# Substitutions in a minibinder against a bacterial reverse transcriptase

The target was a bacterial RNA-directed DNA polymerase (reverse transcriptase), possibly a single domain of it.

Target sequence: MTKLGLTLNEAKTSLKATRTERFDFLGYTFGPHRYRKEGHWYLGASPSKKSVQLMKAKIGDLLVSGNKEPWPEVRDRLNRLLRGWSGYFGYGSRLPAYRAVDNHVYDRVRAFLCKRHKVQGHGTYRFSDEKVFGELGVLRLRRVHIGPPPWASR

Starting binder sequence: SAEEIEAKIKKVEKRMYKIMALYRRKKALLEASESSKDKARLRREMARLSRKFFRAMKLHHAYQGELERQ

Predicted complex (target, then binder):
């Protein structure tokens, strides 16, 4: 009884709130965005802060010093995480979130490789941005052409 | 016409809001439930609502692209 009564009121309240506020749903944050060319408002979507934080945590969990896998295997696992995440979040205003993940990936890969190879200091010369995303083969989300999300092709 | 496309966009947005509200309600019921049978049913219903929401997002995206070509 109480649960059913709450669900009716919650639906009405949520509907009104979502028209004027940002809300998180299915890993996205939705809210009013301005349509660039015509000035109209529309429902925009971007990866939620929580989704970005969870992805950063998964990257960190993969790139722990206890991970003794050869670099090609670590790279392939890392790239599978990045492809899956960015594929899911291939809708809406995604570039700032992609950049945040790219920055985290660079920091964590550099730290991982510096520790593995006993490089002193920050290792920015040995493992530069260009080397990590180039020679070392790590996917850079901001510059990869991402096809439609898996759910958009159904 | 742009007016027709905008009307379709608004209709899809209203559907997206309704699906989200229903999903949130079922999630609250799931978290409050002590019945494994009710939990299983609610999970199936939430999965169906998620699929409906993603289909609506796809349609919304298509209409937004169509509007931009006006």
């Amino acid at each position: 009884m109480t649960k059913l009564g709450l669900t009716l009121n919650e639906a009405k309240t949520s509907l009104k709130a979502t028209r004027t506020e940002r809300f998180d749903f299915l890993g996205y944050t939705f809210g009013p965005h301005r349509y660039r060319k015509e000035g109209h408002w529309y429902l925009g979507a971007s990866p939620s802060k929580k989704s970005v934080q969870l992805m950063k945590a998964k990257i960190g969990d993969l790139l722990v010093s206890g991970n003794k896998e050869p670099w090609p295997e670590v790279r392939d696992r890392l790239n599978r995480l990045l492809r899956g995440w960015s594929g899911y979040f291939g809708y809406g205003s995604r570039l700032p979130a992609y950049r945040a993940v790219d920055n985290h990936v660079y920091d964590r890969v550099r730290a991982f490789l510096c520790k593995r190879h006993k490089v002193q200091g920050h290792g920015t010369y040995r493992f530069s941005d260009e080397k990590v995303f180039g020679e070392l083969g790590v996917l850079r989300l901001r510059r990869v052409h991402i096809g439609p999300p898996p759910w958009a092709s159904r | 016409s742009a007016e027709e496309i905008e009307a379709k966009i608004k209709k899809v947005e209203k559907r997206m809001y309704k699906i989200m509200a229903l999903y949130r309600r079922k999630k609250a019921l799931l978290e409050a439930s002590e019945s494994s049978k009710d939990k299983a049913r609610l999970r199936r219903e939430m999965a169906r609502l998620s699929r409906k929401f993603f289909r609506a997002m796809k349609l919304h995206h298509a209409y937004q692209g169509e509007l931009e070509r006006q």

All structures and binding outcomes described here were computed rather than measured.

## 1. E6I

Predicted affinity increased greatly with E6I, in the binder's first helix. The glutamate had sat near a like charge, target loop residue E38, whereas the isoleucine grazed target H40. The pose shifted, bringing binder L67 against target Y35 and separating binder M16 from target L43. Relief of charge repulsion probably mattered more than the isoleucine's light contact. This variant became the incumbent.

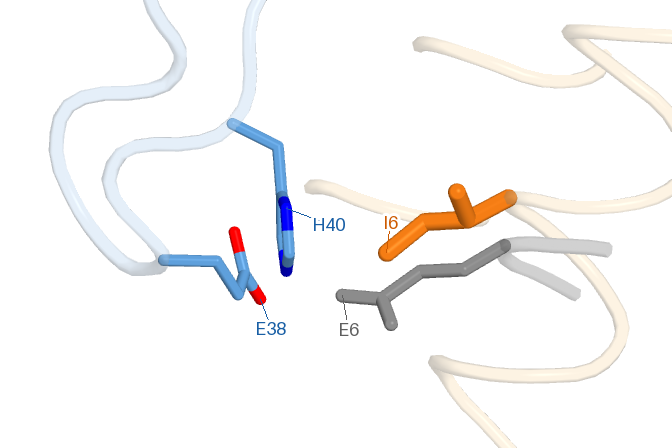
E6I with target E38 and H40, showing the old side chain in gray, the new one in orange and target residues in blue. These views use one predicted model apiece and draw its polar contacts as dashes; the discussion ignores those that don't recur across predictions.

## 2. Y17R

Y17R, also in the first helix, was predicted to be strongly deleterious. The tyrosine had rested against target L15, T18 and L43, but the arginine only brushed target S14 and T18 in an altered pose. A flexible, charged side chain appeared ill suited to this largely nonpolar patch, and Y17 was retained.

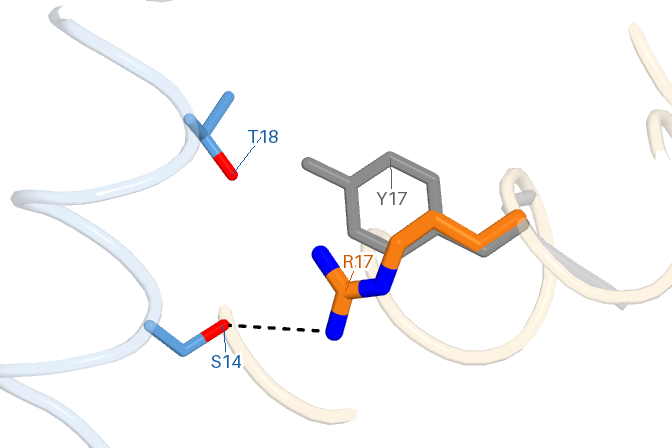
Y17R with target S14 and T18, with the old binder superposed on the new pose.

## 3. A32G

Predicted affinity was essentially unchanged by A32G. Neither residue at this first-helix position made a persistent target contact. Glycine generally destabilizes helices, and binder K58 lost its packing against target Y91, but no net penalty emerged. The substitution was not kept.

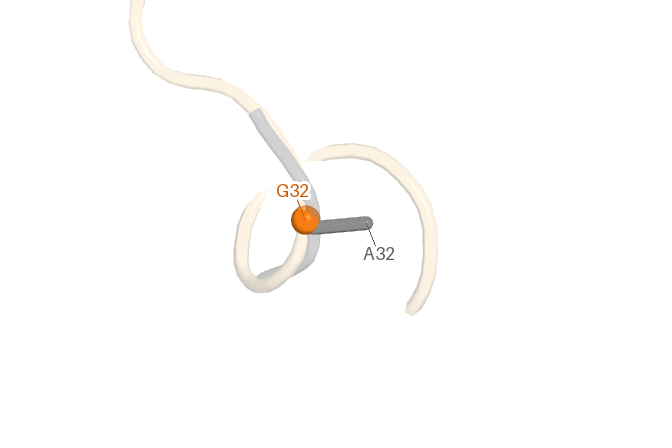
A32G, with the old binder superposed on the new pose and no target residue near enough to draw.

## 4. Y17E

The Y17E variant was far less likely to bind, by the model, and was discarded. The tyrosine's packing against target L15, T18 and L43 gave way to glancing contacts with target S14 and L15. As the pose moved, binder R24 met target F25, but binder M57 left target Y28, and binder E13 lost both its packing against target L43 and its hydrogen bond to that residue's backbone. Together with Y17R, this suggested that the patch disfavors either charge.

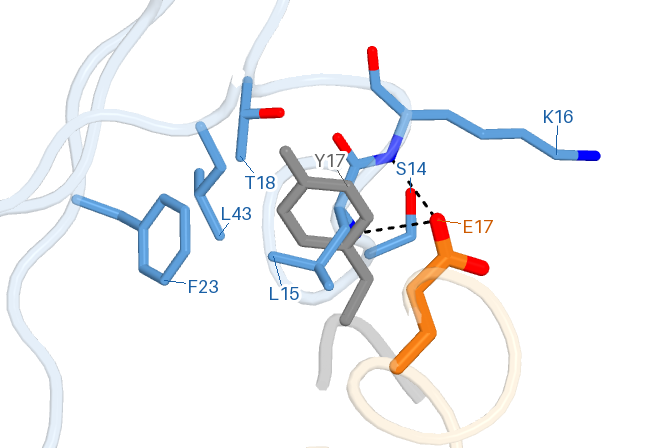
Y17E with target S14, L15, K16, T18, F23 and L43.

## 5. F53V

F53V, in the second helix, was predicted to be neutral. The phenylalanine had spanned target F25, L26 and F30, of which the smaller valine reached only F25. Binder R24 also lost a hydrogen bond to the backbone of target D24. Binder M20, however, gained packing against target F30, which may have compensated. The incumbent kept F53.

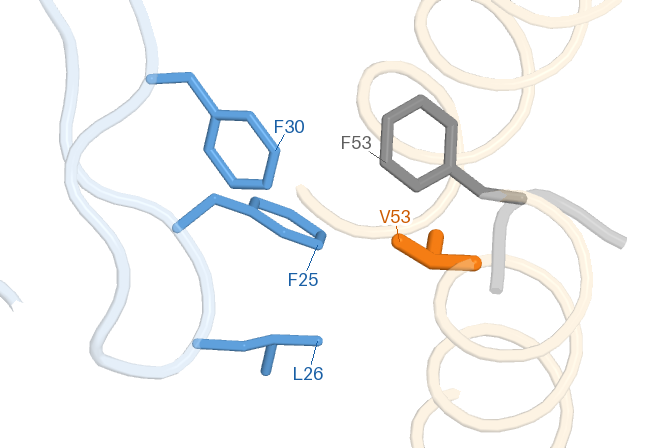
F53V with target F25, L26 and F30.

## 6. R25N

R25N was expected neither to help nor to hurt, and was not adopted. The first-helix arginine had lain against T7 in a target helix, while the shorter asparagine made no lasting contact. That interaction therefore seemed to contribute little.

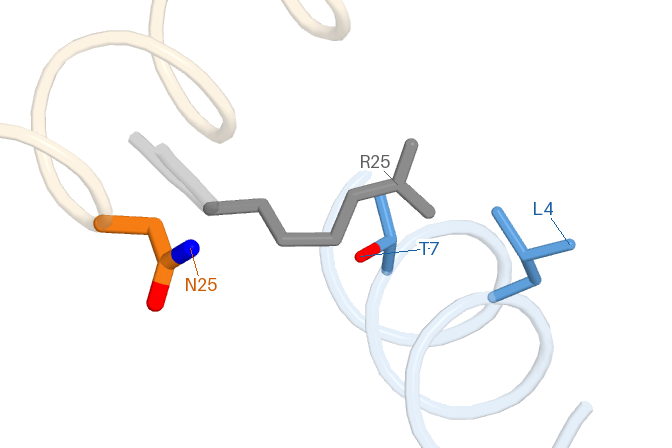
R25N with target L4 and T7.

## 7. K14I and M57R

Predicted affinity decreased sharply when K14I and M57R were combined. In the first helix, K14 had made no stable contact, and I14 only skimmed target L15. In the second, M57 had packed against target Y28 and F30. R57 instead lay against target Y28 and Y91 and formed hydrogen bonds to target Y28 and the backbone of target Y88. The pose shifted, with binder M20 gaining target F30 and binder F53 losing target L26.

Burying a charge among aromatic rings may have cost more than the hydrogen bonds returned, although neither substitution was tested alone. Both were dropped.

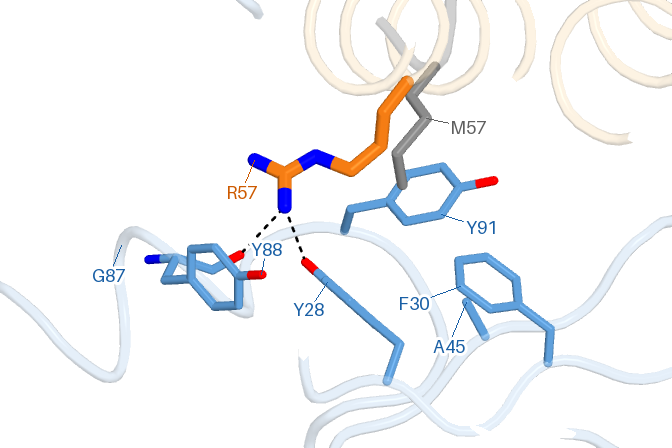
M57R with target Y28, F30, A45, G87, Y88 and Y91.

## 8. M20G and Y23E

The variant carrying M20G and Y23E was about as likely to bind as the incumbent, by the model. Both substitutions reduced first-helix packing. M20 had covered target F23 and F25, whereas G20 scarcely reached F23, and E23 kept the tyrosine's contact with target F25 but not with target L26.

In the shifted pose, binder R24, F54 and K58 lost interactions with target D24, Y28 and Y91, respectively. New packing of binder M16 against target F30 and L43, and of binder F53 against target F23, may have offset these losses. The pair was not carried forward.

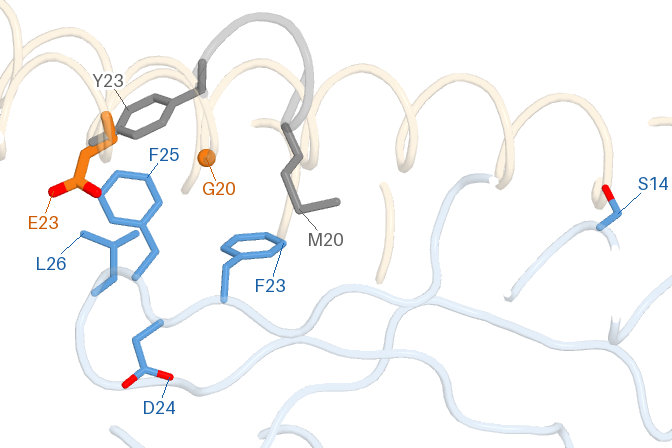
M20G and Y23E with target S14, F23, D24, F25 and L26.

## 9. Y17F and Q64L

Together, Y17F and Q64L were predicted to be beneficial. Where Y17 had contacted target L15, T18 and L43, F17 contacted target T18, R19, F23 and L43. In the second helix, L64 rested against target strand residue Y42, as the glutamine had. Both substitutions removed polar groups from packing surfaces, plausibly making burial easier, but their contributions could not be separated. The double variant became the incumbent.

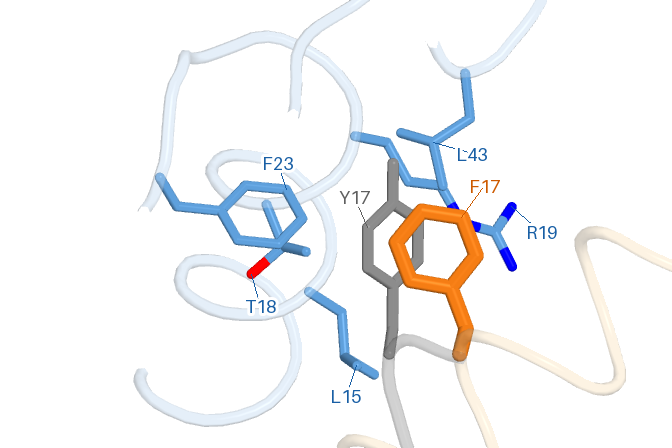
Y17F with target L15, T18, R19, F23 and L43.

## 10. M57L

M57L increased predicted affinity and was incorporated into the incumbent. The leucine preserved the methionine's contact with target Y28 and exchanged target F30 for target loop residue Y91. One helical turn away, binder H61 gained a hydrogen bond to the backbone of target G92. A branched, less flexible hydrophobic side chain may have seated the second helix better against this loop, without the charge that arginine had brought.

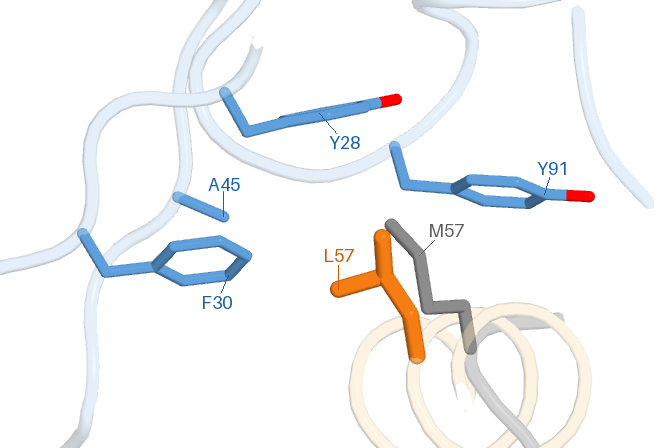
M57L with target Y28, F30, A45 and Y91.

## 11. F17Y and R25Y

The combination of F17Y and R25Y was predicted to be neutral. In the incumbent, F17 contacted target L15, T18, R19, F23 and L43, and the tyrosine gave up L15 and T18. At binder position 25, marginal contacts with target K3, L4 and T7 were replaced by packing against target T7 and L8. The effects may have cancelled, or both may have been small. Neither substitution was kept.

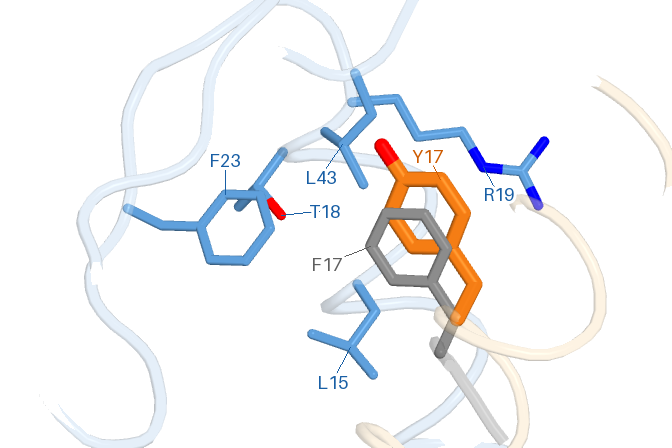
F17Y with target L15, T18, R19, F23 and L43.

## 12. A62N

A62N left predicted affinity about where it was. Neither alanine nor asparagine engaged the target consistently from this second-helix site, so the added amide apparently found no partner. The incumbent stood.

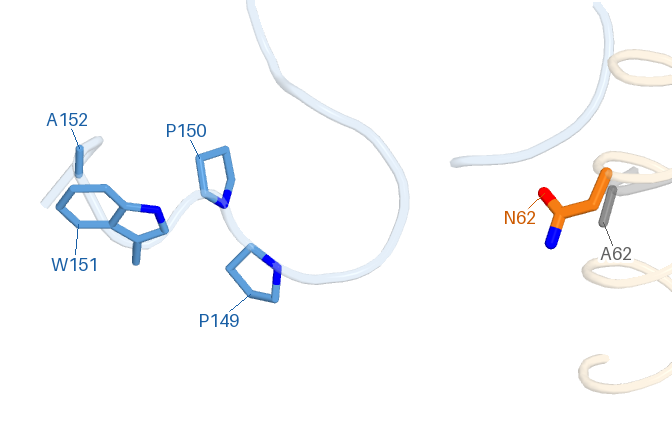
A62N with target P149, P150, W151 and A152.

## 13. G65A

No appreciable change in binding was predicted for G65A, late in the second helix. The glycine had lightly touched target loop residue P150, whereas the alanine had no regular partner. Alanine generally favors helices, and a backbone hydrogen bond appeared between binder E68 and target Y35, yet no advantage followed. G65 was retained.

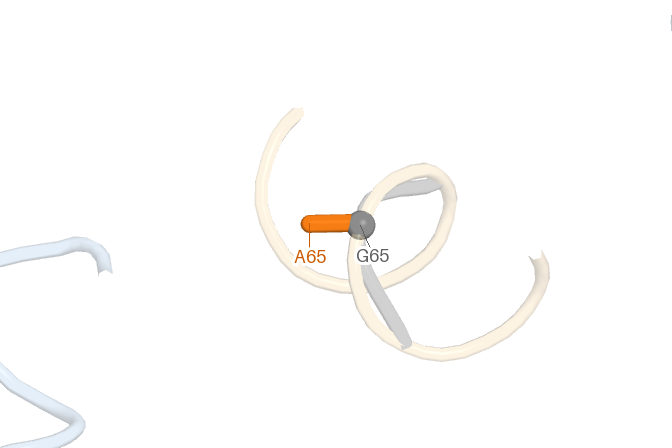
G65A, with the old binder overlaid on the new pose and no target residue close enough to show.

## 14. F17L

By the model, the F17L variant was roughly as likely to bind as the incumbent, which it did not replace. The leucine held on to target L15 and T18 but not to target R19, F23 or L43, and binder H60 also lost contact with L43. Set beside the arginine and glutamate variants, this suggested that hydrophobicity mattered more than aromaticity at binder position 17.

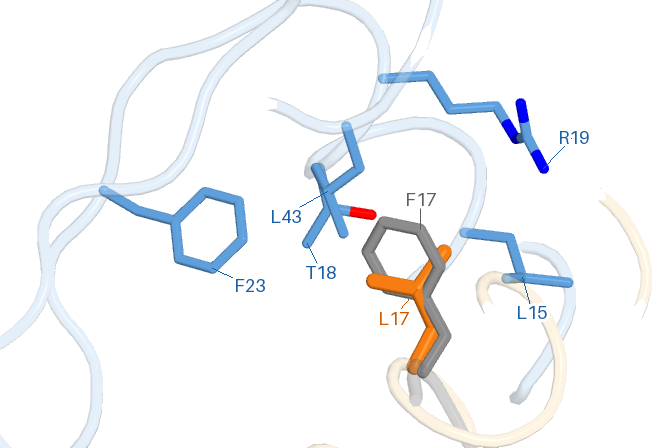
F17L with target L15, T18, R19, F23 and L43.

## 15. Y23V and E66M

Y23V with E66M was expected to hurt binding, and the pair was rejected. Binder Y23 had bridged target F25 and L26, while the valine reached only F25, although binder S50 picked up L26. Position 66, in the second helix, had no sustained target contact before or after. The contacts did not fully explain the result, since Y23E had also lost target L26 in a neutral variant. Valine's low helix propensity or an indirect effect of E66M may have contributed.

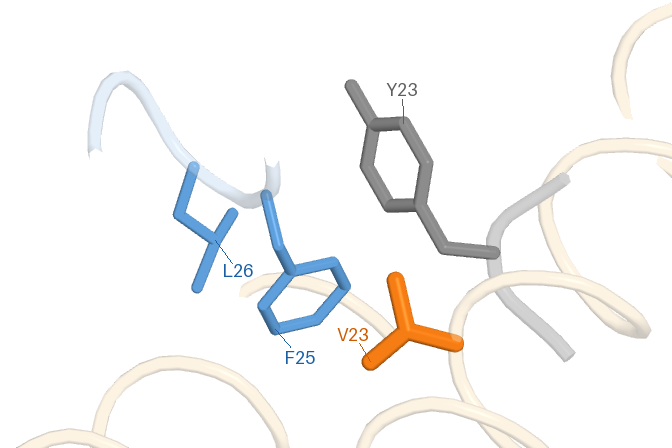
Y23V with target F25 and L26.

## 16. A62Y

A62Y was predicted to be neutral and was not retained. Like alanine and asparagine, the large aromatic side chain formed no persistent target contact, consistent with a position outside the binding surface. The backbone hydrogen bond between binder E68 and target Y35 appeared here too, again without evident benefit.

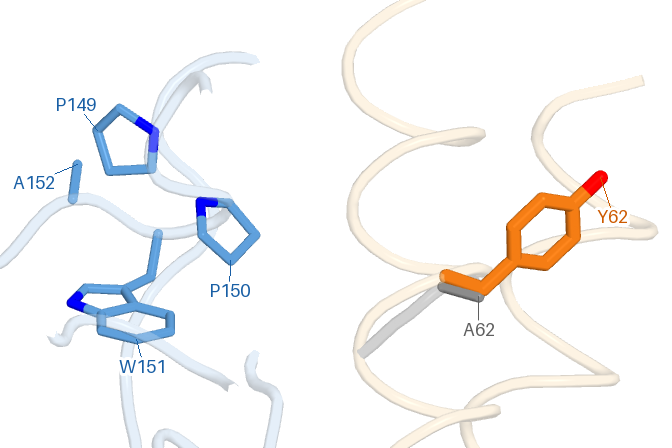
A62Y with target P149, P150, W151 and A152.

## 17. F53Y

Predicted affinity decreased with F53Y. The tyrosine contacted target F25, L26 and F30, just as the phenylalanine had, but the surrounding packing changed. Binder M16, M20 and L57 all gained target F30, while binder F54 lost target L26 and Y28. Because the smaller valine had been tolerated, the added hydroxyl may have been too polar or too bulky for this hydrophobic cluster. F53 was kept.

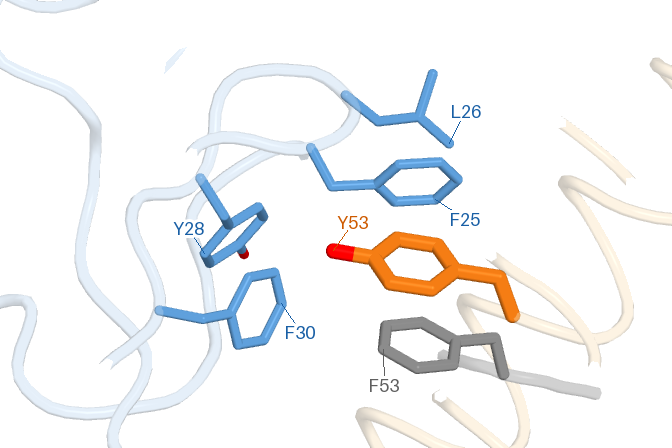
F53Y with target F25, L26, Y28 and F30.

## Final design and target preferences

The best design was variant 10, carrying E6I, Y17F, M57L and Q64L. Its predicted affinity was far higher than that of the starting binder, and its interface was modelled with confidence.

Final binder sequence: SAEEIIAKIKKVEKRMFKIMALYRRKKALLEASESSKDKARLRREMARLSRKFFRALKLHHAYLGELERQ

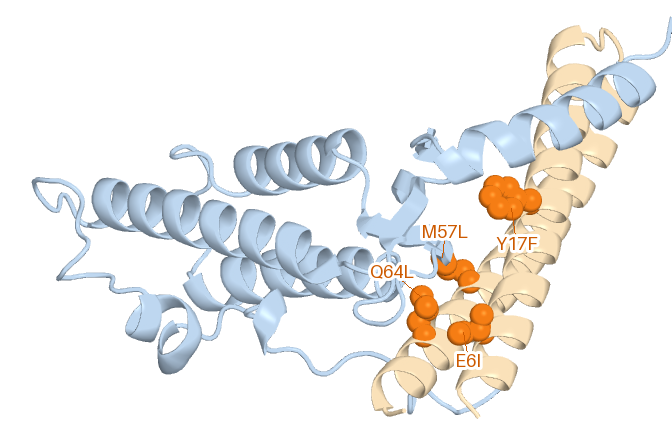
The whole final complex, with the target in pale blue, the binder in pale orange and side chains that differ from the start as orange spheres.

The predictions favored a largely hydrophobic face spread across both binder helices. Position 17 called for an uncharged, hydrophobic side chain against the patch around target L15, T18 and L43, with phenylalanine and leucine performing similarly. Leucine was preferred to methionine at position 57, against target Y28 and Y91, and position 53 accepted phenylalanine or valine beside target F25. Isoleucine was much preferred to glutamate at position 6, near target E38 and H40. Leucine at position 64, against target Y42, was favored jointly with F17.

Binder M20 and Y23 covered target F23, F25 and L26, although a repacked interface tolerated their joint replacement. Other modelled interactions were not tested by substitution. These included binder F54 against target L26, Y28 and Y88, hydrogen bonds from binder E13, R24 and H61, and a salt bridge between binder E68 and target R36. Variants altering binder positions 25, 32, 62 and 65 made little difference.

The predictions argued against an acidic residue near target E38, either charge at binder position 17 and tyrosine at position 53. They also disfavored M57R and Y23V, though each was seen only alongside another substitution.